Design review: a minibinder against ubiquitin-related modifier 1

A loop glycine, with no side chain to shield its backbone, borders the binding site on this target, ubiquitin-related modifier 1 from Kickxellaceae. Beside it lie hydrophobic strand residues, fringed by acidic ones. All structures and binding effects below were computed, and none was measured.

Target sequence: MSKLAVTLRFVSGAELLIKDEFRAQSNKKSGDLEFKHEVPAGTEEAPLRMKELIEHVRDNLVKGDKDQFYKDGKLRPGILVIINGSDWEVEDGPEYKVQADDVIEFISTLHGG

Starting binder sequence: SEEEEMDEFLEEMKEKFFGMIARMYGVSEEEVEEVFEKHKPDFARYVEENGGDLQMAFISLLRKIFKELKARQ

In silico complex, binder last:
Amino acid sequence: MSKLAVTLRFVSGAELLIKDEFRAQSNKKSGDLEFKHEVPAGTEEAPLRMKELIEHVRDNLVKGDKDQFYKDGKLRPGILVIINGSDWEVEDGPEYKVQADDVIEFISTLHGG
Amino acid sequence: SEEEEMDEFLEEMKEKFFGMIARMYGVSEEEVEEVFEKHKPDFARYVEENGGDLQMAFISLLRKIFKELKARQ
């Protein structure tokens, strides 16, 4: 009732920010991470939005310095968010209402080299 | 030269990102190349808009590539 399942993907170096324990949940042996994850669903009055999902990721999945992922309402420079193949900036960005079975990708553009 | 620096940078980005982009949208790397080449002429403008920052300009280019590939689905 109070949980949503989404697919999280961490690609192009973003996977390096994620705690090693999530590798076992991934359908990829190495490199990119991709796994189904349950998150708190929110309510009609306070629905789960992308910003809350990102805070969940920062607080529960990110290893090391969590502020290097998301701080003061901003993702680390160079991390792109793709929701179901669409850049989140063409959606509602941080205010996007997360839906069950959404595929949410975090792409690092600054670690690819 | 600045032109050479931009070209070298973009070639490196192609090597790093085309495989990932192709997998994300379920397309061939040839199709990713086609979309990239269509939008590549705008890269110099993105560099100027970002004060010479090649990485930020590339993010602008990537956003265009993603938008077009999504629209083709």

The 73-residue starting binder, the first lead, met the target through helices 1 and 3. Each candidate made replacements in the current lead and was compared with it.

Candidate 1. F to Y at position 17, M to I at 20 and I to T at 59 were predicted to be strongly destabilizing for binding. The original residues had touched target V11, S12, I107 and T109. No reliable pose emerged, perhaps because the added hydroxyls suited this packing poorly.

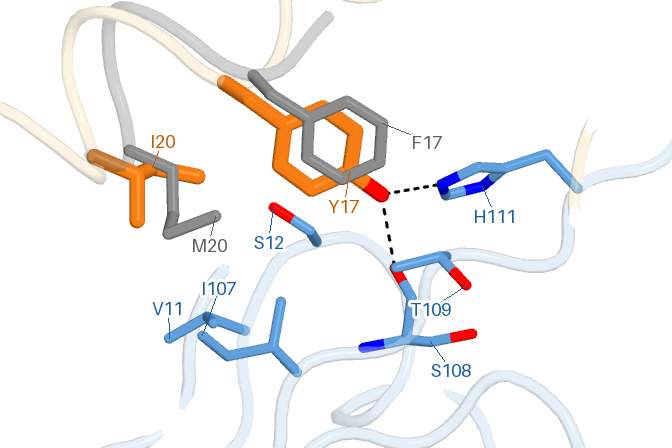
Binder F to Y at 17 and M to I at 20 near target V11, S12 and T109, with old side chains gray, new ones orange and target residues blue. Throughout, dashed lines are the polar contacts of just the one model drawn; the text counts only contacts that most of the models share.

Candidate 2. When K to S at position 16, Y to M at 25, I to L at 59 and R to I at 63 were applied, modelled binding weakened sharply. The binder could not be placed confidently. Methionine could not reproduce Y25's hydrogen bond to the target's G85 backbone, nor isoleucine R63's salt bridges to target D87 and E89.

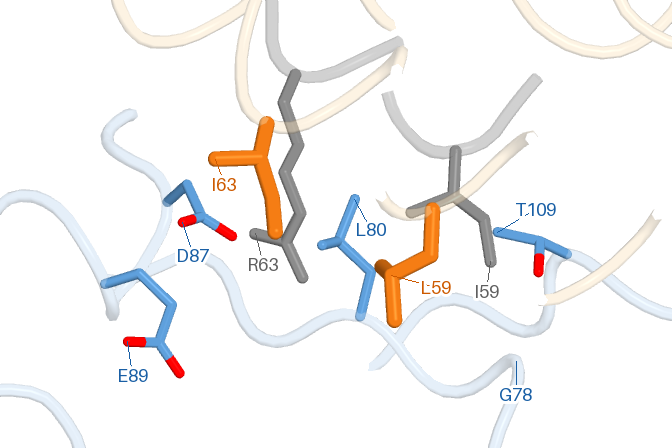
Binder R to I at 63 and I to L at 59, with target L80, D87, E89 and T109.

Candidate 3. Carrying E to K at position 12, R to N at 63 and F to E at 66, the binder was greatly impaired in predicted binding. Its pose was uncertain. Besides losing R63's charge, it put an acid where F66 had covered target L80, I82 and I107, probably a costly place to bury one.

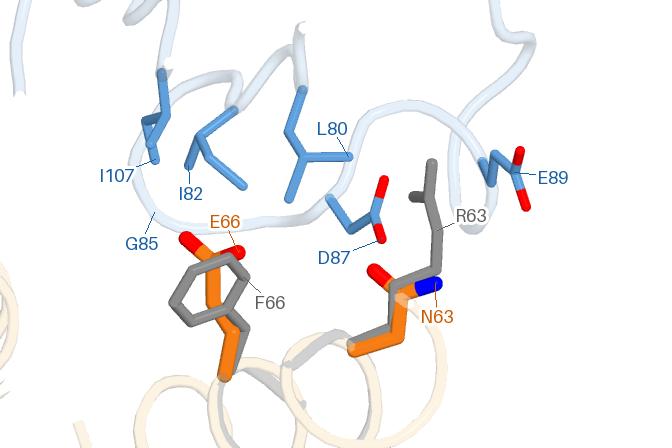
Binder R to N at 63 and F to E at 66, overlaid on the earlier pose near target L80, I82, D87 and E89.

Candidate 4. Once M to E at position 13, K to H at 16, M to V at 20 and I to M at 65 were in the sequence, predicted affinity was higher. Positions 13 and 16 had lacked steady contacts; now both rested against target H111, with E13 hydrogen-bonding to it and H16 to target S12. The shorter V20 touched S12, while M65 stayed off the interface. Binder E12 also reached target G113. The polar contacts may have helped, though none was isolated. This became the current lead.

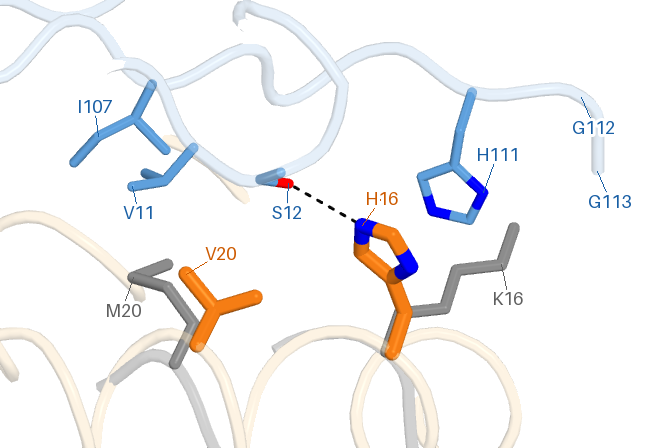
Binder M to V at 20 and K to H at 16, with target V11, S12 and H111.

Candidate 5. With H to R at position 39, F to W at 58 and L to V at 61 in place, computed binding rose. None of these positions touched the target steadily before or after, and binder E12 lost its contact with target G113, so the contacts did not explain the gain. All three replacements were carried forward.

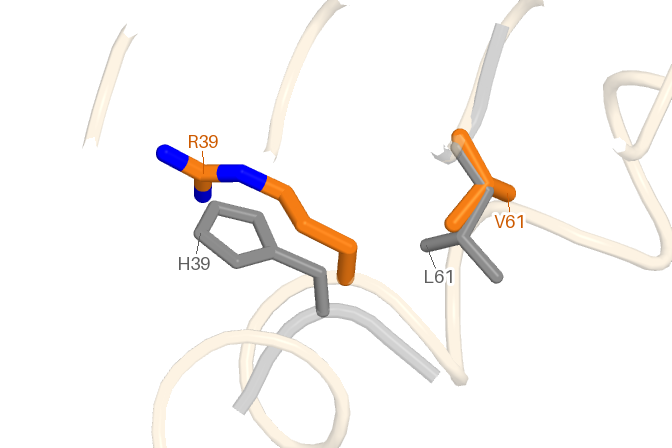
Binder H to R at 39 and L to V at 61, with no target residue near enough to draw.

Candidate 6. For E to Q at position 13, F to A at 17 and M to F at 24, the prediction was severe destabilization of binding. No dependable pose was found. Alanine removed the ring that had met target T109 and H111, and a rigid phenylalanine may have fitted poorly where M24 lay across target I82, E105 and I107.

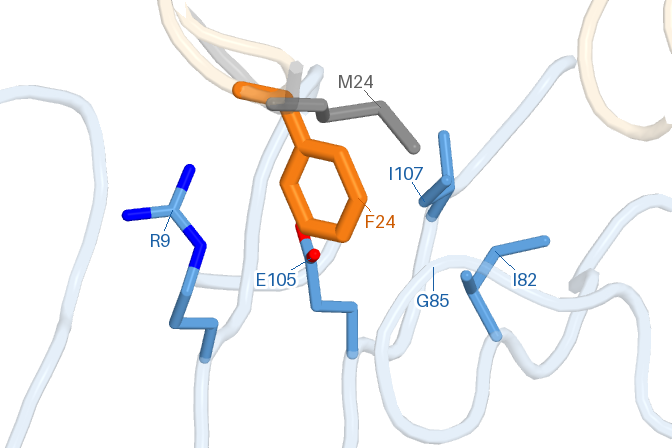
Binder M to F at 24, overlaid on the earlier pose near target I82, E105 and I107.

Candidate 7. Applying E to L at position 13, R to E at 23, Y to F at 25 and K to R at 70 greatly weakened predicted binding. The docking was unresolved. Glutamate reversed the charge that had paired with target D32, and phenylalanine lacked Y25's hydroxyl. K70, which had hydrogen-bonded to the target's N84 backbone, was also gone.

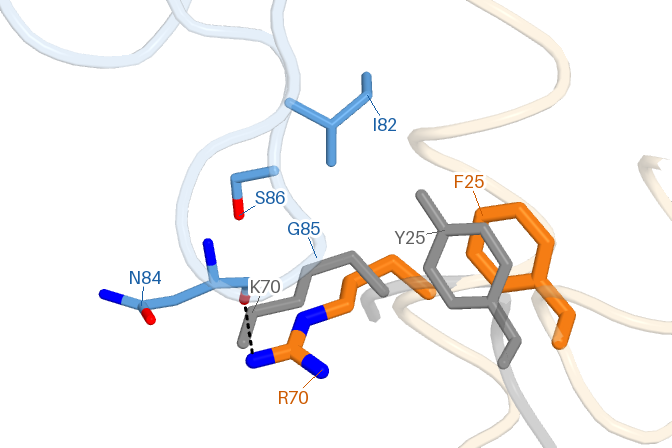
Binder K to R at 70 and Y to F at 25 beside target N84, G85 and S86.

Candidate 8. Carrying H to F at position 16, V to I at 20 and Q to H at 55, the binder fell far behind the current lead in modelled binding. Packing partners were largely kept, but position 16 lost its hydrogen bond to target S12, and position 55 its bond to the target's T109 backbone. Packing alone apparently could not substitute.

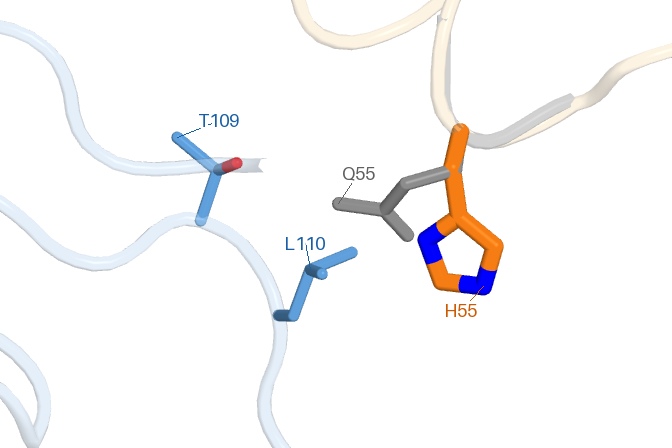
Binder Q to H at 55 beside target T109 and L110.

Candidate 9. Once M to Q at position 24, I to N at 59 and K to R at 70 were introduced, expected affinity was much lower. There was no trustworthy pose. Polar amides had replaced hydrophobic groups against target I82 and I107 at position 24, and L80 at 59, a likely mismatch.

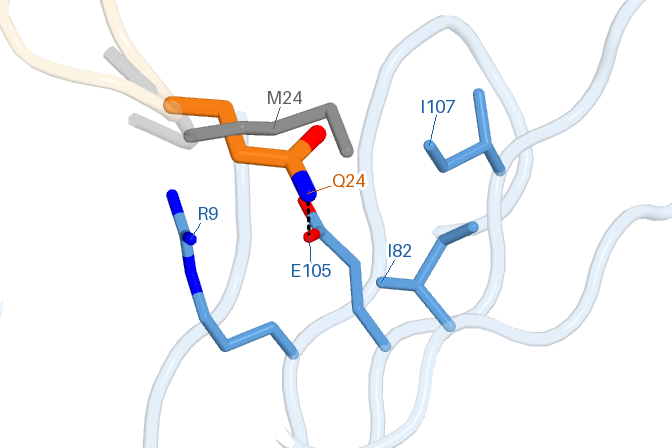
Binder M to Q at 24 near target I82, E105 and I107.

Candidate 10. With E to L at position 13, M to I at 24 and Y to N at 25, predicted binding fell steeply. L13 left target H111, I24 traded target I82 for G85, and the short N25 only grazed G85, without a hydrogen bond. Binder H16 lost its bond to target S12, and binder R23 gained a salt bridge to target E105 but approached the like-charged R9. Helix 1 seemed to have shifted.

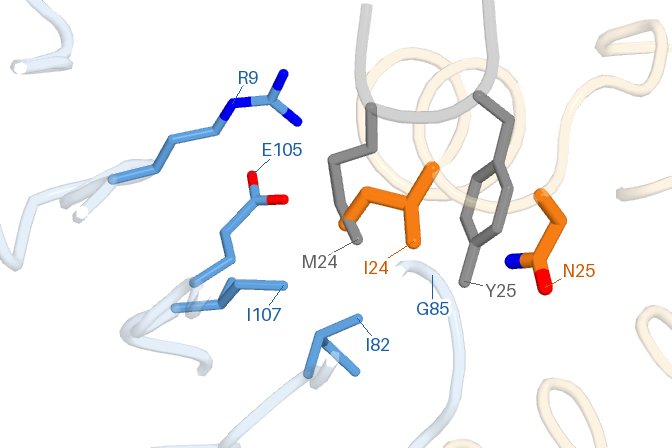
Binder M to I at 24 and Y to N at 25, with target I82, G85 and I107.

Candidate 11. R to K at position 23, M to R at 24 and S to I at 60 were computed to be heavily destabilizing for binding. No pose was convincing. Lysine kept the charge facing target D32, and S60 had made no steady contact, so the likeliest suspect was arginine on the hydrophobic patch M24 had covered.

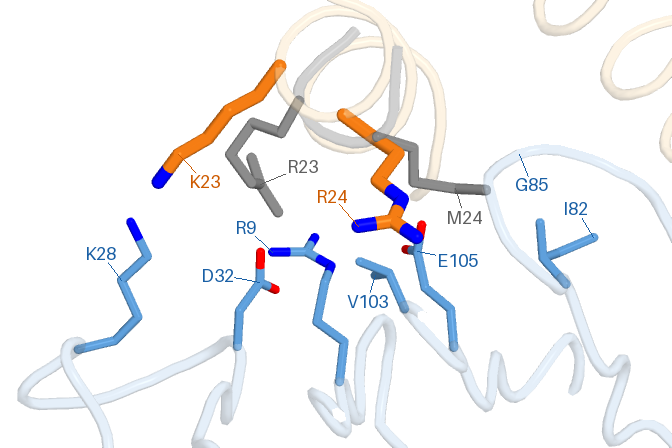
Binder M to R at 24 and R to K at 23, overlaid on the earlier pose near target D32, I82 and E105.

Candidate 12. When E to A at position 13, V to T at 20 and R to H at 23 were applied, modelled binding weakened greatly. A13 made no steady contact. T20 hydrogen-bonded to target S12, but binder H16 stopped doing so. H23 merely brushed target R9 and K28, and losing the salt bridge to target D32 plausibly contributed.

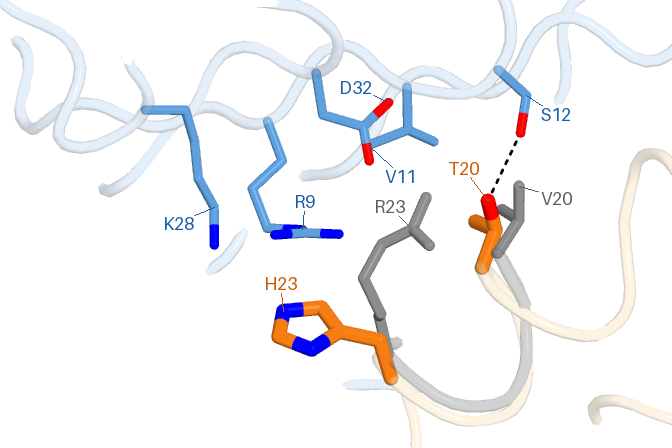
Binder V to T at 20 and R to H at 23, with target R9, S12, K28 and D32.

Candidate 13. Carrying H to Y at position 16, V to Y at 20, I to F at 59 and R to Y at 63, the binder was severely impaired in predicted binding. It found no credible placement. The large rings may have crowded target V11, S12 and T109, and R63's salt bridges were forfeited.

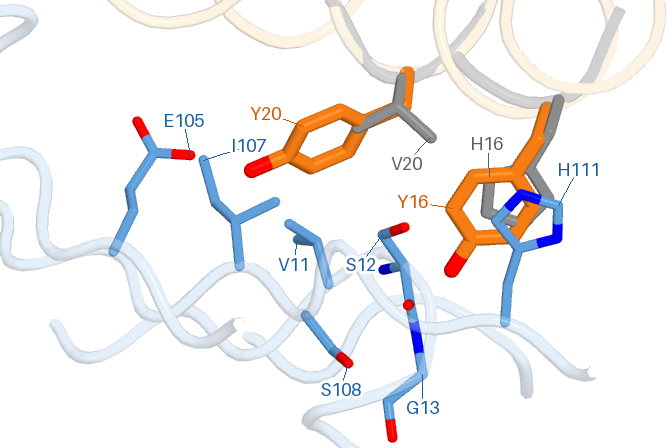
Binder V to Y at 20 and H to Y at 16, overlaid on the earlier pose near target V11, S12 and H111.

Candidate 14. Once H to R at position 16, V to A at 20 and R to H at 39 were present, computed affinity was far lower. R16 hydrogen-bonded to the target's backbone at S12 and S108, but A20 lost target V11 and scarcely reached S12. Binder Q55 no longer packed against target L110, and position 39 remained out of contact. The hydrogen bonds apparently did not offset the looser packing.

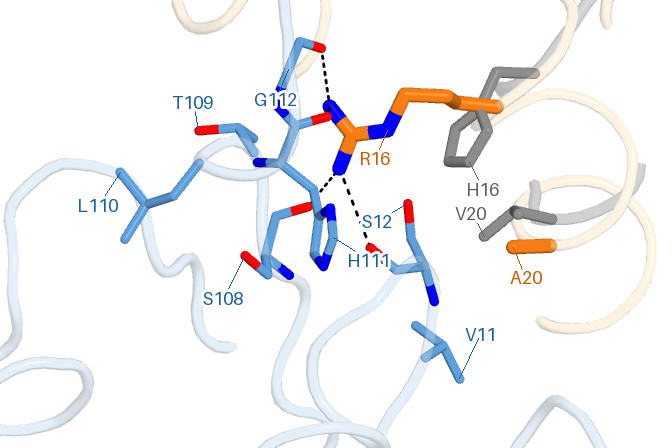
Binder H to R at 16 and V to A at 20, with target V11, S12 and S108.

Candidate 15. With E to L at position 12, E to F at 13 and R to S at 63, expected binding dropped sharply. The pose was indeterminate. The glutamates had lain by target H111, and serine had neither the charge nor the reach to pair with target D87 and E89.

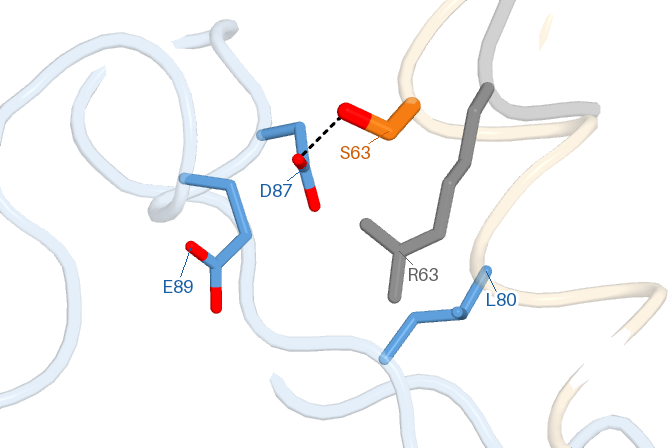
Binder R to S at 63 near target L80, D87 and E89.

Candidate 16. For E to R at position 13, K to A at 67 and E to D at 68, the predicted effect on binding was stabilizing. Position 13 gave up its hydrogen bond to target H111, which was evidently dispensable, and positions 67 and 68 stayed out of contact. Binder L62 gained packing on target T109 and R63 on L80, while F17 lost H111 and F66 lost I107. These exchanges did not clearly explain the gain. The replacements were kept.

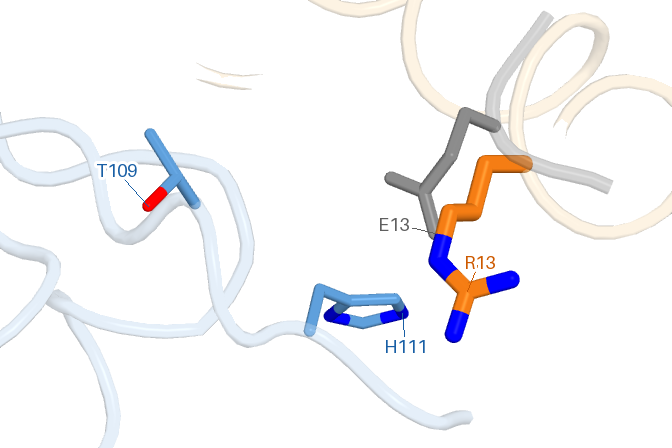
Binder E to R at 13 near target T109 and H111.

The best design combined candidates 4, 5 and 16. It had a confidently modelled interface and was predicted to bind far better than the start.

Final binder sequence: SEEEEMDEFLEERKEHFFGVIARMYGVSEEEVEEVFEKRKPDFARYVEENGGDLQMAWISVLRKMFADLKARQ

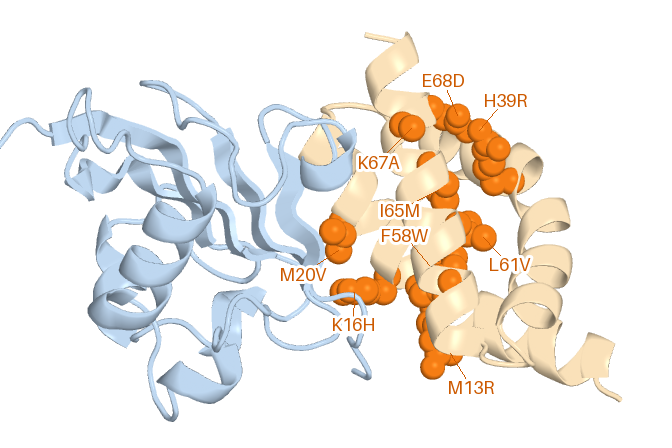
The final complex, with the target pale blue, the binder pale orange and side chains differing from the start as orange spheres.

The predictions favored a hydrophobic core held by polar contacts, although replacements always came in groups, leaving individual roles inferred. In the core, they favored flexible M24 over target I82 and I107, aromatic F66 on I82, compact V20 at V11 and S12, I59 on L80 and T109, and F17 and L62 at T109.

Around it, they favored arginine at binder position 63 for target D87 and E89, and at 23 for D32. Hydrogen-bonding side chains completed the rim: binder Y25 and K70 to the target backbone at G85 and N84, H16 to S12, and Q55 to T109. Contact with target H111 appeared optional. The predictions argued against combinations that put charged or polar groups into the core, shrank F17 or V20 to alanine, crowded the site with rings, or removed those salt bridges and hydrogen bonds.